# Shaping a nanobody against GOX1406

How can a binder hold a surface where acidic side chains surround an exposed strand and scattered hydrophobic patches? Polar groups that lose their water need new partners, while nonpolar groups need a close fit. This was the problem posed by a site on the UPF0260 protein GOX1406 from Gluconobacter oxydans. All complexes described here were modeled, and all binding outcomes were predicted rather than measured.

Target sequence: MTSPTAPFWQTVPLDQMSSEQWESLCDGCGRCCLNKLRDEDTEEVIYTNVACRLLDTHTCRCTDYADRHRKVPDCVTLTPELLAEIDWLPPSCSYRLLRDGFDLPDWHPLRTGNEKGVHSSGASVQDRCISERRAGPLEDHLEDWPGEWPDRSPLCHALKRKG

Starting nanobody (VHH): QVQLVESGGGVVQPGRSLRLSCAASGFISSFFFIGWYRQAPGKQRELVARIEGGSDETNYADSVKGRFTISRDNSKNTMYLQMNSLKPEDTAVYYCAALQKIFHIEHTLYWGQGTQVTVSS

Here is the predicted structure of the unmutated complex.
């Protein structure tokens, strides 16, 4: 008899996913597009509320994702190879969760078909950030650091191991 | 590479003043001071005073408002903290902090080594 079919994110190795599968993992939280500080002494990464100029602060989506490197040449392209080494993804990030052996949260769009779960769960930066196009220099906005950023502890109360 | 060096700490009696300096050196392109922090034994490091680069607006912890003044001298790449009417509770190691933009949306946070301020009778 056939075994029950598990979803692709539970069965396909991250480095063997199709581009469509890989891109669909992103929950749209927008936290990786915030300006961030790395403490030289502790290596801790701290997020500001100032978002990349390409981020739509309401939808939390890049406004020009396909052409982003022409406008922001050093924008990170997350690959399975980089994911193995990267240490600044937020705790709720799908790529970080799957790399670390956790399943996707119950509210994830791949589970629910609803893209608003990331916002209602409190995981996203929706309407909690200001675009660097409007903010001016970052140093004028550091009073929110380490301010009212999305909680760095797991934002989803029901983080679950893959199973 | 940026180096921050604090100076001006010491031992003083309550009610007296000290002026701390933080001198920046090294590759300071895309660099700006944030402000001063302090850490008393057994406590977490806390913000004392901050200065905003573009607006020169300042912000102070409630415990130091009216007594401390932050400033900077861009010609010397130096930030200052004038501390007046010092109290025993101001005793701490004082640290300056600064940022340098490395890449789009990625910055390095630098700390000085700290300077001890001790206020005792």
């Amino acid at each position: 008899m056939t075994s029950p079919t598990a979803p692709f994110w539970q069965t396909v190795p991250l480095d063997q996913m199709s581009s469509e599968q890989w891109e669909s993992l992103c929950d749209g939280c927008g936290r990786c597009c915030l300006n961030k500080l790395r403490d030289e002494d502790t290596e801790e990464v701290i997020y500001t509320n100032v978002a990349c100029r390409l981020l739509d602060t309401h939808t939390c989506r890049c406004t020009d994702y396909a052409d982003r490197h022409r406008k922001v040449p050093d924008c990170v392209t997350l690959t399975p190879e980089l994911l193995a080494e990267i240490d600044w993804l937020p705790p709720s990030c799908s790529y970080r969760l799957l790399r670390d052996g956790f399943d996707l949260p119950d509210w994830h769009p791949l589970r629910t078909g609803n893209e608003k779960g990331v916002h209602s769960s409190g995981a996203s930066v929706q309407d909690r950030c200001i675009s660097e196009r409007r903010a001016g220099p970052l140093e004028d906005h550091l009073e929110d650091w380490p301010g009212e950023w999305p909680d760095r502890s797991p934002l989803c109360h029901a983080l679950k191991r893959k199973g | 590479q940026v180096q921050l060096v604090e100076s001006g700490g010491g031992v003083v009696q309550p009610g007296r003043s000290l002026r701390l300096s933080c001198a920046a050196s090294g590759f300071i392109s895309s660099f700006f001071f944030i402000g001063w922090y302090r850490q008393a034994p057994g406590k977490q490091r806390e913000l004392v005073a901050r200065i905003e680069g573009g607006s020169d607006e300042t912000n102070y912890a409630d415990s130091v408002k009216g007594r401390f003044t932050i400033s900077r001298d861009n010609s010397k790449n130096t930030m200052y903290l004038q501390m007046n009417s010092l109290k025993p509770e101001d005793t701490a190691v004082y640290y300056c902090a600064a940022l340098q933009k490395i890449f789009h949306i990625e910055h390095t946070l630098y700390w000085g080594q700290g300077t001890q301020v001790t206020v005792s009778s």

Numbering runs sequentially along each chain, without an antibody scheme. At the start, binder residues 105, 107 and 109 in CDR3 paired their backbone with that of target Lys36, Arg38 and Glu40. Each step was compared with the best design so far, called the reference.

## 1. Glu52Trp, Ser55Tyr and Tyr110Lys

In CDR2, binder Glu52 lay near the like-charged target Asp140, and Ser55 had no lasting contact. In CDR3, Tyr110 rested against target Glu40. The substitutions did not appreciably move predicted binding, and the reference stayed.

In a shifted pose, Trp52 met target Gly136 and Pro137, and Lys110 formed a salt bridge with Glu40. Better charge matching on paper brought no net gain.

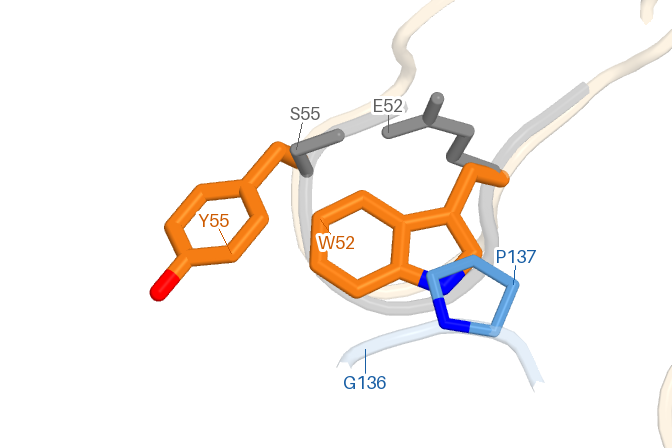
Glu52Trp and Ser55Tyr near target Gly136 and Pro137, with the old binder laid onto the new pose (old side chains gray, new ones orange, target residues blue). Each close-up shows one of several predicted models, with close polar atoms joined by dashes; the text counts only contacts that most of the models share.

## 2. Lys101Gln, Phe103Leu and Glu106Ile

In CDR3, Lys101 had no stable partner, Phe103 grazed target Asp74, and Glu106 brushed target Lys36, Val76 and Trp88. Predicted recognition improved in this variant, which became the reference.

Gln101 remained free, Leu103 settled against Asp74, and Ile106 lay against Lys36 and Trp88. A nonpolar side chain plausibly suited the tryptophan ring and lysine's hydrocarbon stem better than a carboxylate did, although no substitution was isolated.

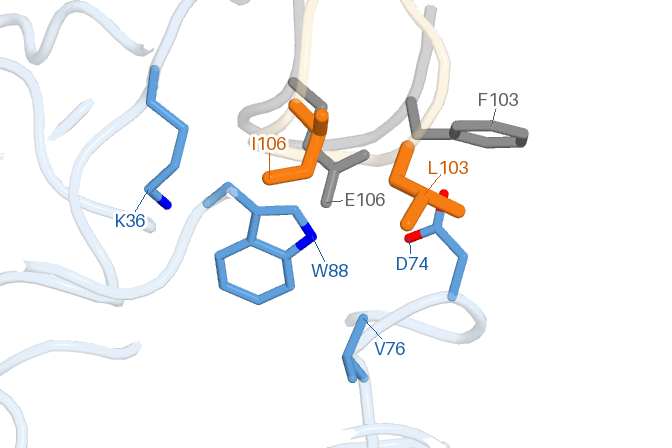
Glu106Ile and Phe103Leu with target Lys36, Asp74, Val76 and Trp88.

## 3. Ile34Trp and Ile106Tyr

Binder Ile34, in CDR1, touched target Leu142, while Ile106 touched target Lys36 and Trp88. Together, the substitutions pushed predicted binding downward and were dropped.

Tyr106 kept its partners and hydrogen-bonded to target Arg38. Trp34, however, found no steady contact, and binder Tyr37 and Arg50 lost their links to target Glu143. The added bulk may have disturbed this flank of the interface.

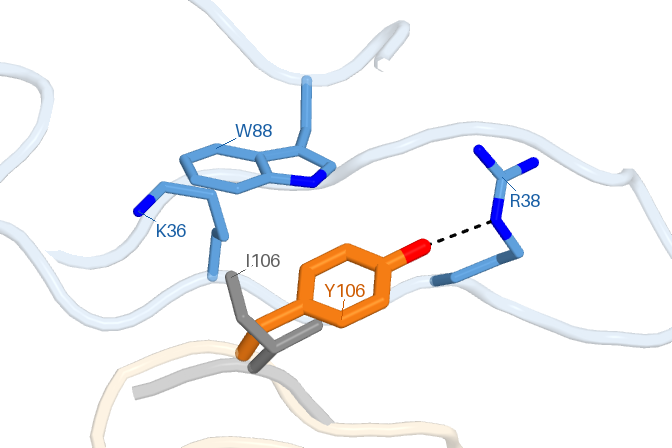
Ile106Tyr with target Lys36, Arg38 and Trp88.

## 4. Phe32His, His104Lys and Thr108Gln

Phe32 in CDR1 skimmed target Glu139. In CDR3, His104 sat against target Cys52 and Val72 and hydrogen-bonded to Asp74 and Glu132, while Thr108 touched target Glu40. The set appeared to compromise modeled binding and was not kept.

His32 and Gln108 gained hydrogen bonds, and Lys104 formed a salt bridge with Glu132. Yet the lysine also left Cys52 and approached the positive target Arg53, costs that may have outweighed those gains.

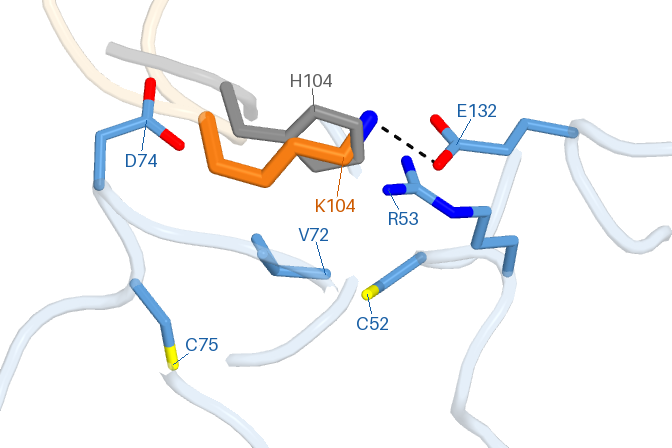
His104Lys with target Cys52, Arg53, Val72, Asp74 and Glu132.

## 5. Phe32Asn, Ile105Val and His107Tyr

Binder Phe32 grazed target Glu139, and Ile105 contacted target Cys33, Asn35 and Cys52. His107 hydrogen-bonded to target Asn35 and covered Leu37 and Leu138. The variant's predicted grip was about as tight as before, so the reference stood.

Val105 exchanged Cys33 for target Leu34, Tyr107 kept histidine's partners, and Asn32 stayed marginal. Contacts with target Leu142 and Glu143 disappeared, so gains and losses may have canceled.

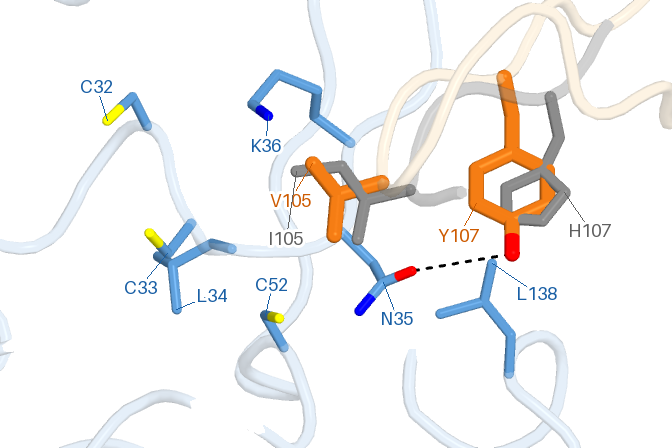
His107Tyr and Ile105Val with target Cys33, Leu34, Asn35, Lys36, Cys52 and Leu138.

## 6. Ile105Val

Binder Ile105, lying against target Cys33, Asn35 and Cys52, was now changed alone. Relative to the reference, valine seemed to favor predicted complex formation slightly, and it was carried forward.

Val105 touched target Leu34, Asn35 and Cys52 and added a backbone hydrogen bond to Lys36. The shorter side chain may have let the main chain seat more closely.

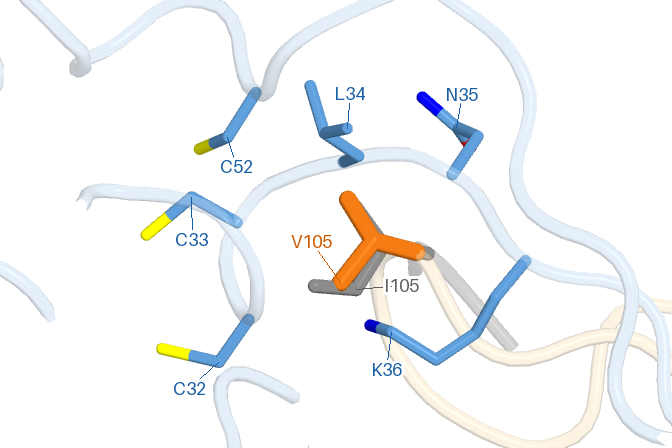
Ile105Val with target Cys33, Leu34, Asn35, Lys36 and Cys52.

## 7. Phe32Asn, Val105Gly and Ile106Val

Binder Phe32 now leaned on target Glu139, Val105 on target Leu34, Asn35 and Cys52, and Ile106 on target Trp88. This combination was worth a look because it left predicted binding about level. It was not adopted.

Asn32 lost its contact, Val106 still reached Trp88, and Gly105 kept only the backbone bonds to target Lys36. This suggested that the main chain mattered more than the side chain at binder position 105.

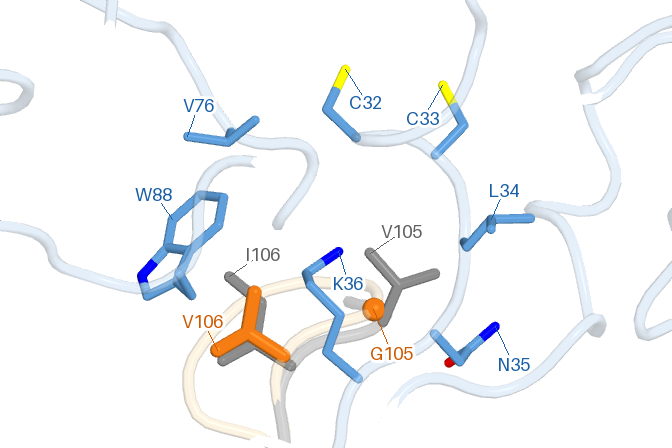
Val105Gly and Ile106Val with target Leu34, Asn35, Lys36 and Trp88.

## 8. Thr108Glu and Leu109Tyr

Binder Thr108 touched target Glu40, and Leu109 lay against target Asp39. The pair pushed predicted binding sharply downward and was discarded.

Glu108 still touched Glu40, while Tyr109 kept its backbone pairing but lost the Asp39 contact. An acid beside an acidic stretch, a poorly fitting ring, or both could have been responsible.

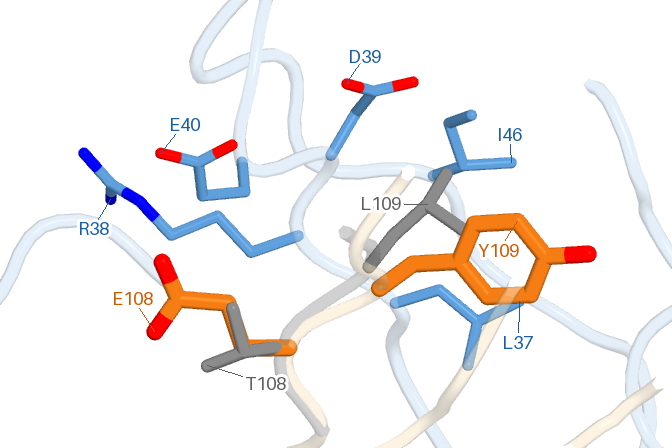
Leu109Tyr and Thr108Glu with target Leu37, Arg38, Asp39 and Glu40.

## 9. Ile106Val

Binder Ile106 rested on target Trp88. In the predictions, shortening it appeared neutral, and isoleucine stayed.

Val106 retained that contact, so a smaller branched hydrophobic residue was apparently sufficient.

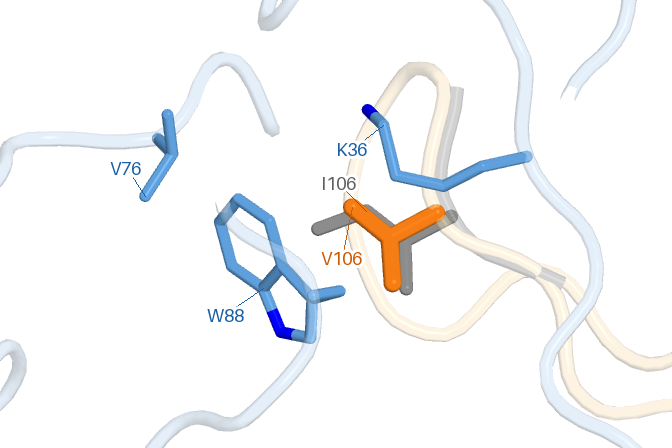
Ile106Val with target Lys36, Val76 and Trp88.

## 10. Val105Thr

Binder Val105 contacted target Leu34, Asn35 and Cys52. The threonine variant's modeled grip was neither clearly tighter nor looser, and valine remained.

Thr105, similar in shape, kept these neighbors and added a hydrogen bond to target Lys36. That bond may only have repaid the cost of stripping water from the hydroxyl.

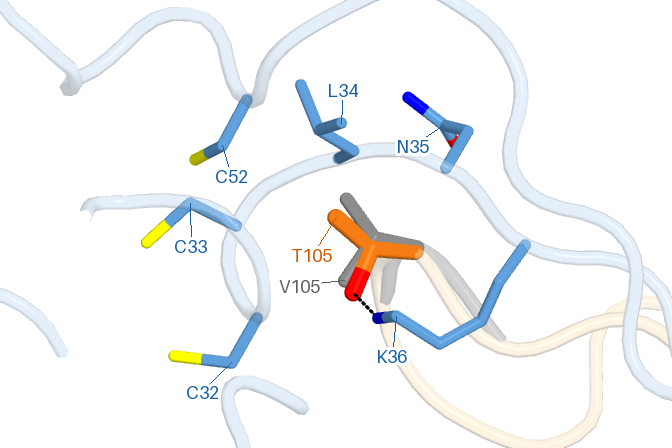
Val105Thr with target Leu34, Asn35, Lys36 and Cys52.

## 11. Leu103Phe and His107Tyr

Binder Leu103 touched target Val76, while His107 bonded to target Asn35 and covered Leu37 and Leu138. The pair seemed to favor predicted complex formation slightly, giving a new reference.

The restored Phe103 reached both Val76 and target Trp88. Tyr107 gave up the Asn35 bond but kept the leucine contacts and backbone pairing. Broader nonpolar contact may have helped, though neither substitution was tested alone.

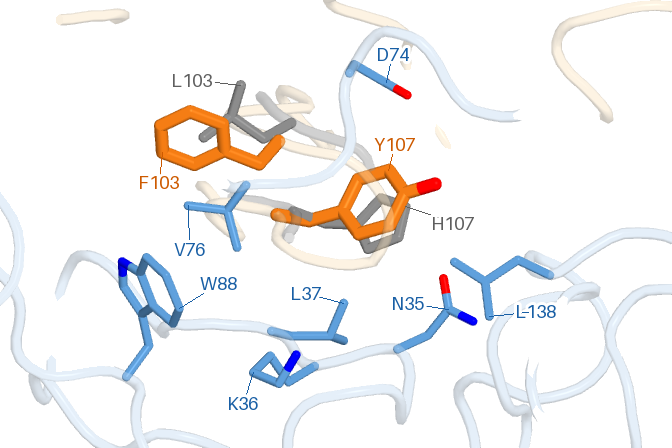
His107Tyr and Leu103Phe with target Asn35, Leu37, Val76, Trp88 and Leu138.

## 12. Phe103Met and Leu109Glu

Binder Phe103 lay against target Val76 and Trp88, and Leu109 against target Leu37 and Asp39. These substitutions severely impaired predicted binding and were dropped.

The complex could not be modeled reliably, so no contacts explained the loss. Repulsion between Glu109 and the acidic target stretch was a plausible cause. As in step 8, Leu109 had been replaced alongside another residue.

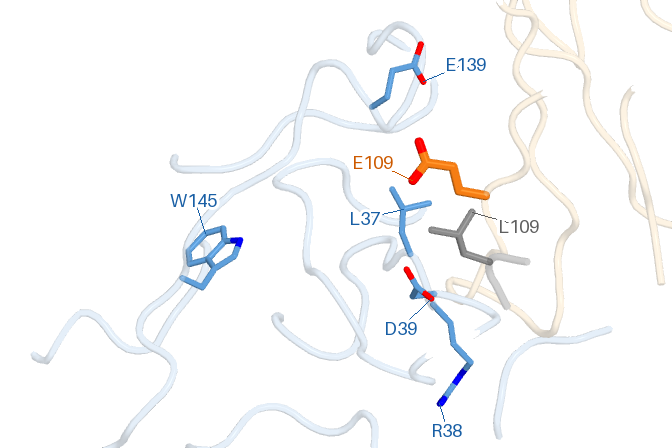
Leu109Glu with target Leu37, Arg38, Asp39, Glu139 and Trp145.

## 13. His104Arg

Binder His104 nestled against target Cys52, Val72 and Asp74 and hydrogen-bonded to Glu132. In the arginine variant, predicted recognition was far poorer than in the reference, so histidine stayed.

Like lysine in step 4, Arg104 formed a salt bridge with Glu132 but lost Cys52 and came near target Arg53. This site probably preferred a compact, largely neutral ring to a long cation.

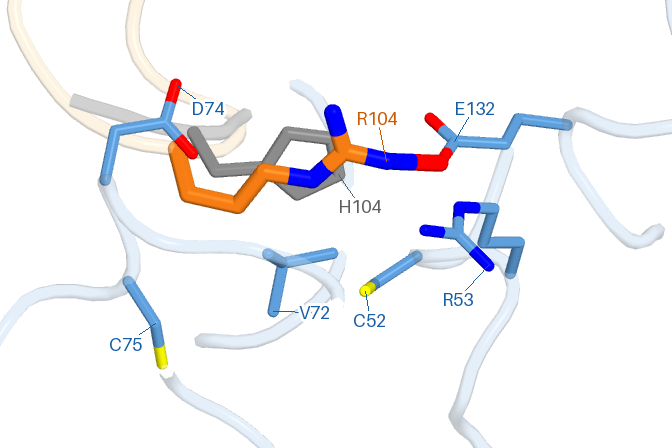
His104Arg with target Cys52, Arg53, Val72, Asp74 and Glu132.

## 14. Gln101Lys and Thr108Leu

Binder Gln101 hydrogen-bonded to target Asp74, and Thr108 touched target Glu40. The pair pushed predicted binding in neither direction and was not retained.

Lys101 formed a salt bridge with Asp74, and Leu108 touched target Arg38 as well as Glu40. Binder Val105 and Leu109 lost some contact with the target strand, perhaps offsetting these additions.

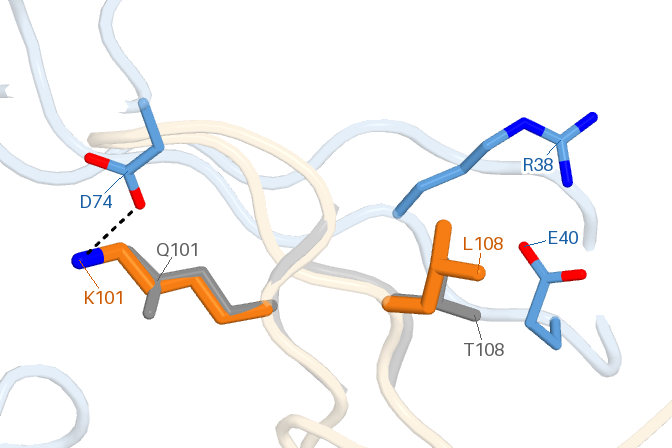
Thr108Leu and Gln101Lys with target Arg38, Glu40 and Asp74.

## 15. Phe33Glu and Ile106Val

Binder Phe33, in CDR1, had no persistent contact, while Ile106 touched target Lys36, Val76 and Trp88. The combination appeared neutral for computed binding, and the reference was unchanged.

Glu33 lay near the like-charged target Glu139, and Val106 kept only Trp88. Water may have screened the repulsion.

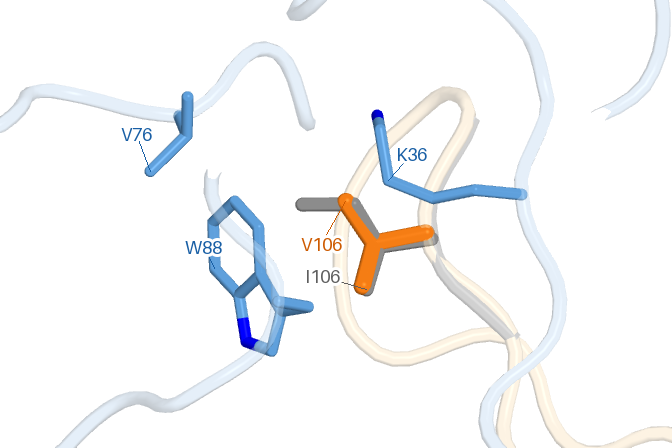
Ile106Val beside target Lys36, Val76 and Trp88.

## What the target asked of a binder

The best design was the variant from step 11, whose predicted binding was far better than that of the start. It carried Lys101Gln, Ile105Val, Glu106Ile and His107Tyr, and its interface was modeled with confidence.

Final sequence: QVQLVESGGGVVQPGRSLRLSCAASGFISSFFFIGWYRQAPGKQRELVARIEGGSDETNYADSVKGRFTISRDNSKNTMYLQMNSLKPEDTAVYYCAALQQIFHVIYTLYWGQGTQVTVSS

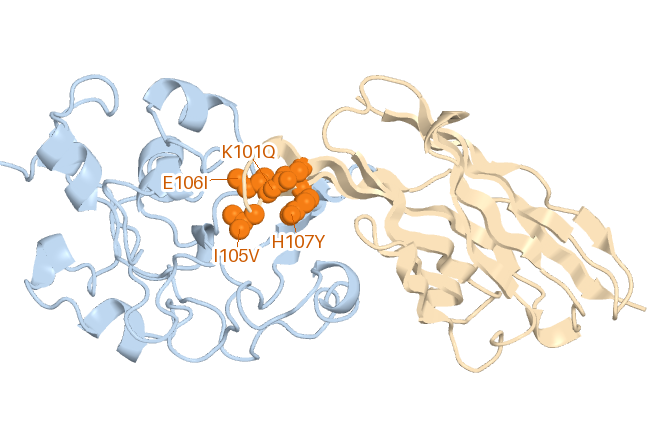
The final complex, with the target pale blue, the binder pale orange and side chains differing from the start shown as orange spheres.

The predictions favored a CDR3 whose backbone at 105, 107 and 109 paired with target Lys36, Arg38 and Glu40. Along this binder segment they favored histidine at 104, a small residue such as valine or threonine at 105, isoleucine or valine at 106, and probably leucine at 109. Phe103 and Tyr107 together offered a slight further advantage against the target's hydrophobic patches. On the flank, binder Ile34 and Arg50 met target Leu142 and Glu143.

The predictions argued most directly against long cations at 104. Combined substitutions also cautioned against tyrosine or glutamate at 109, an acid at 108, and bulky aromatics at 34 and 106. An extra salt bridge or hydrogen bond was no guarantee of better predicted binding, especially when close packing was given up to make it.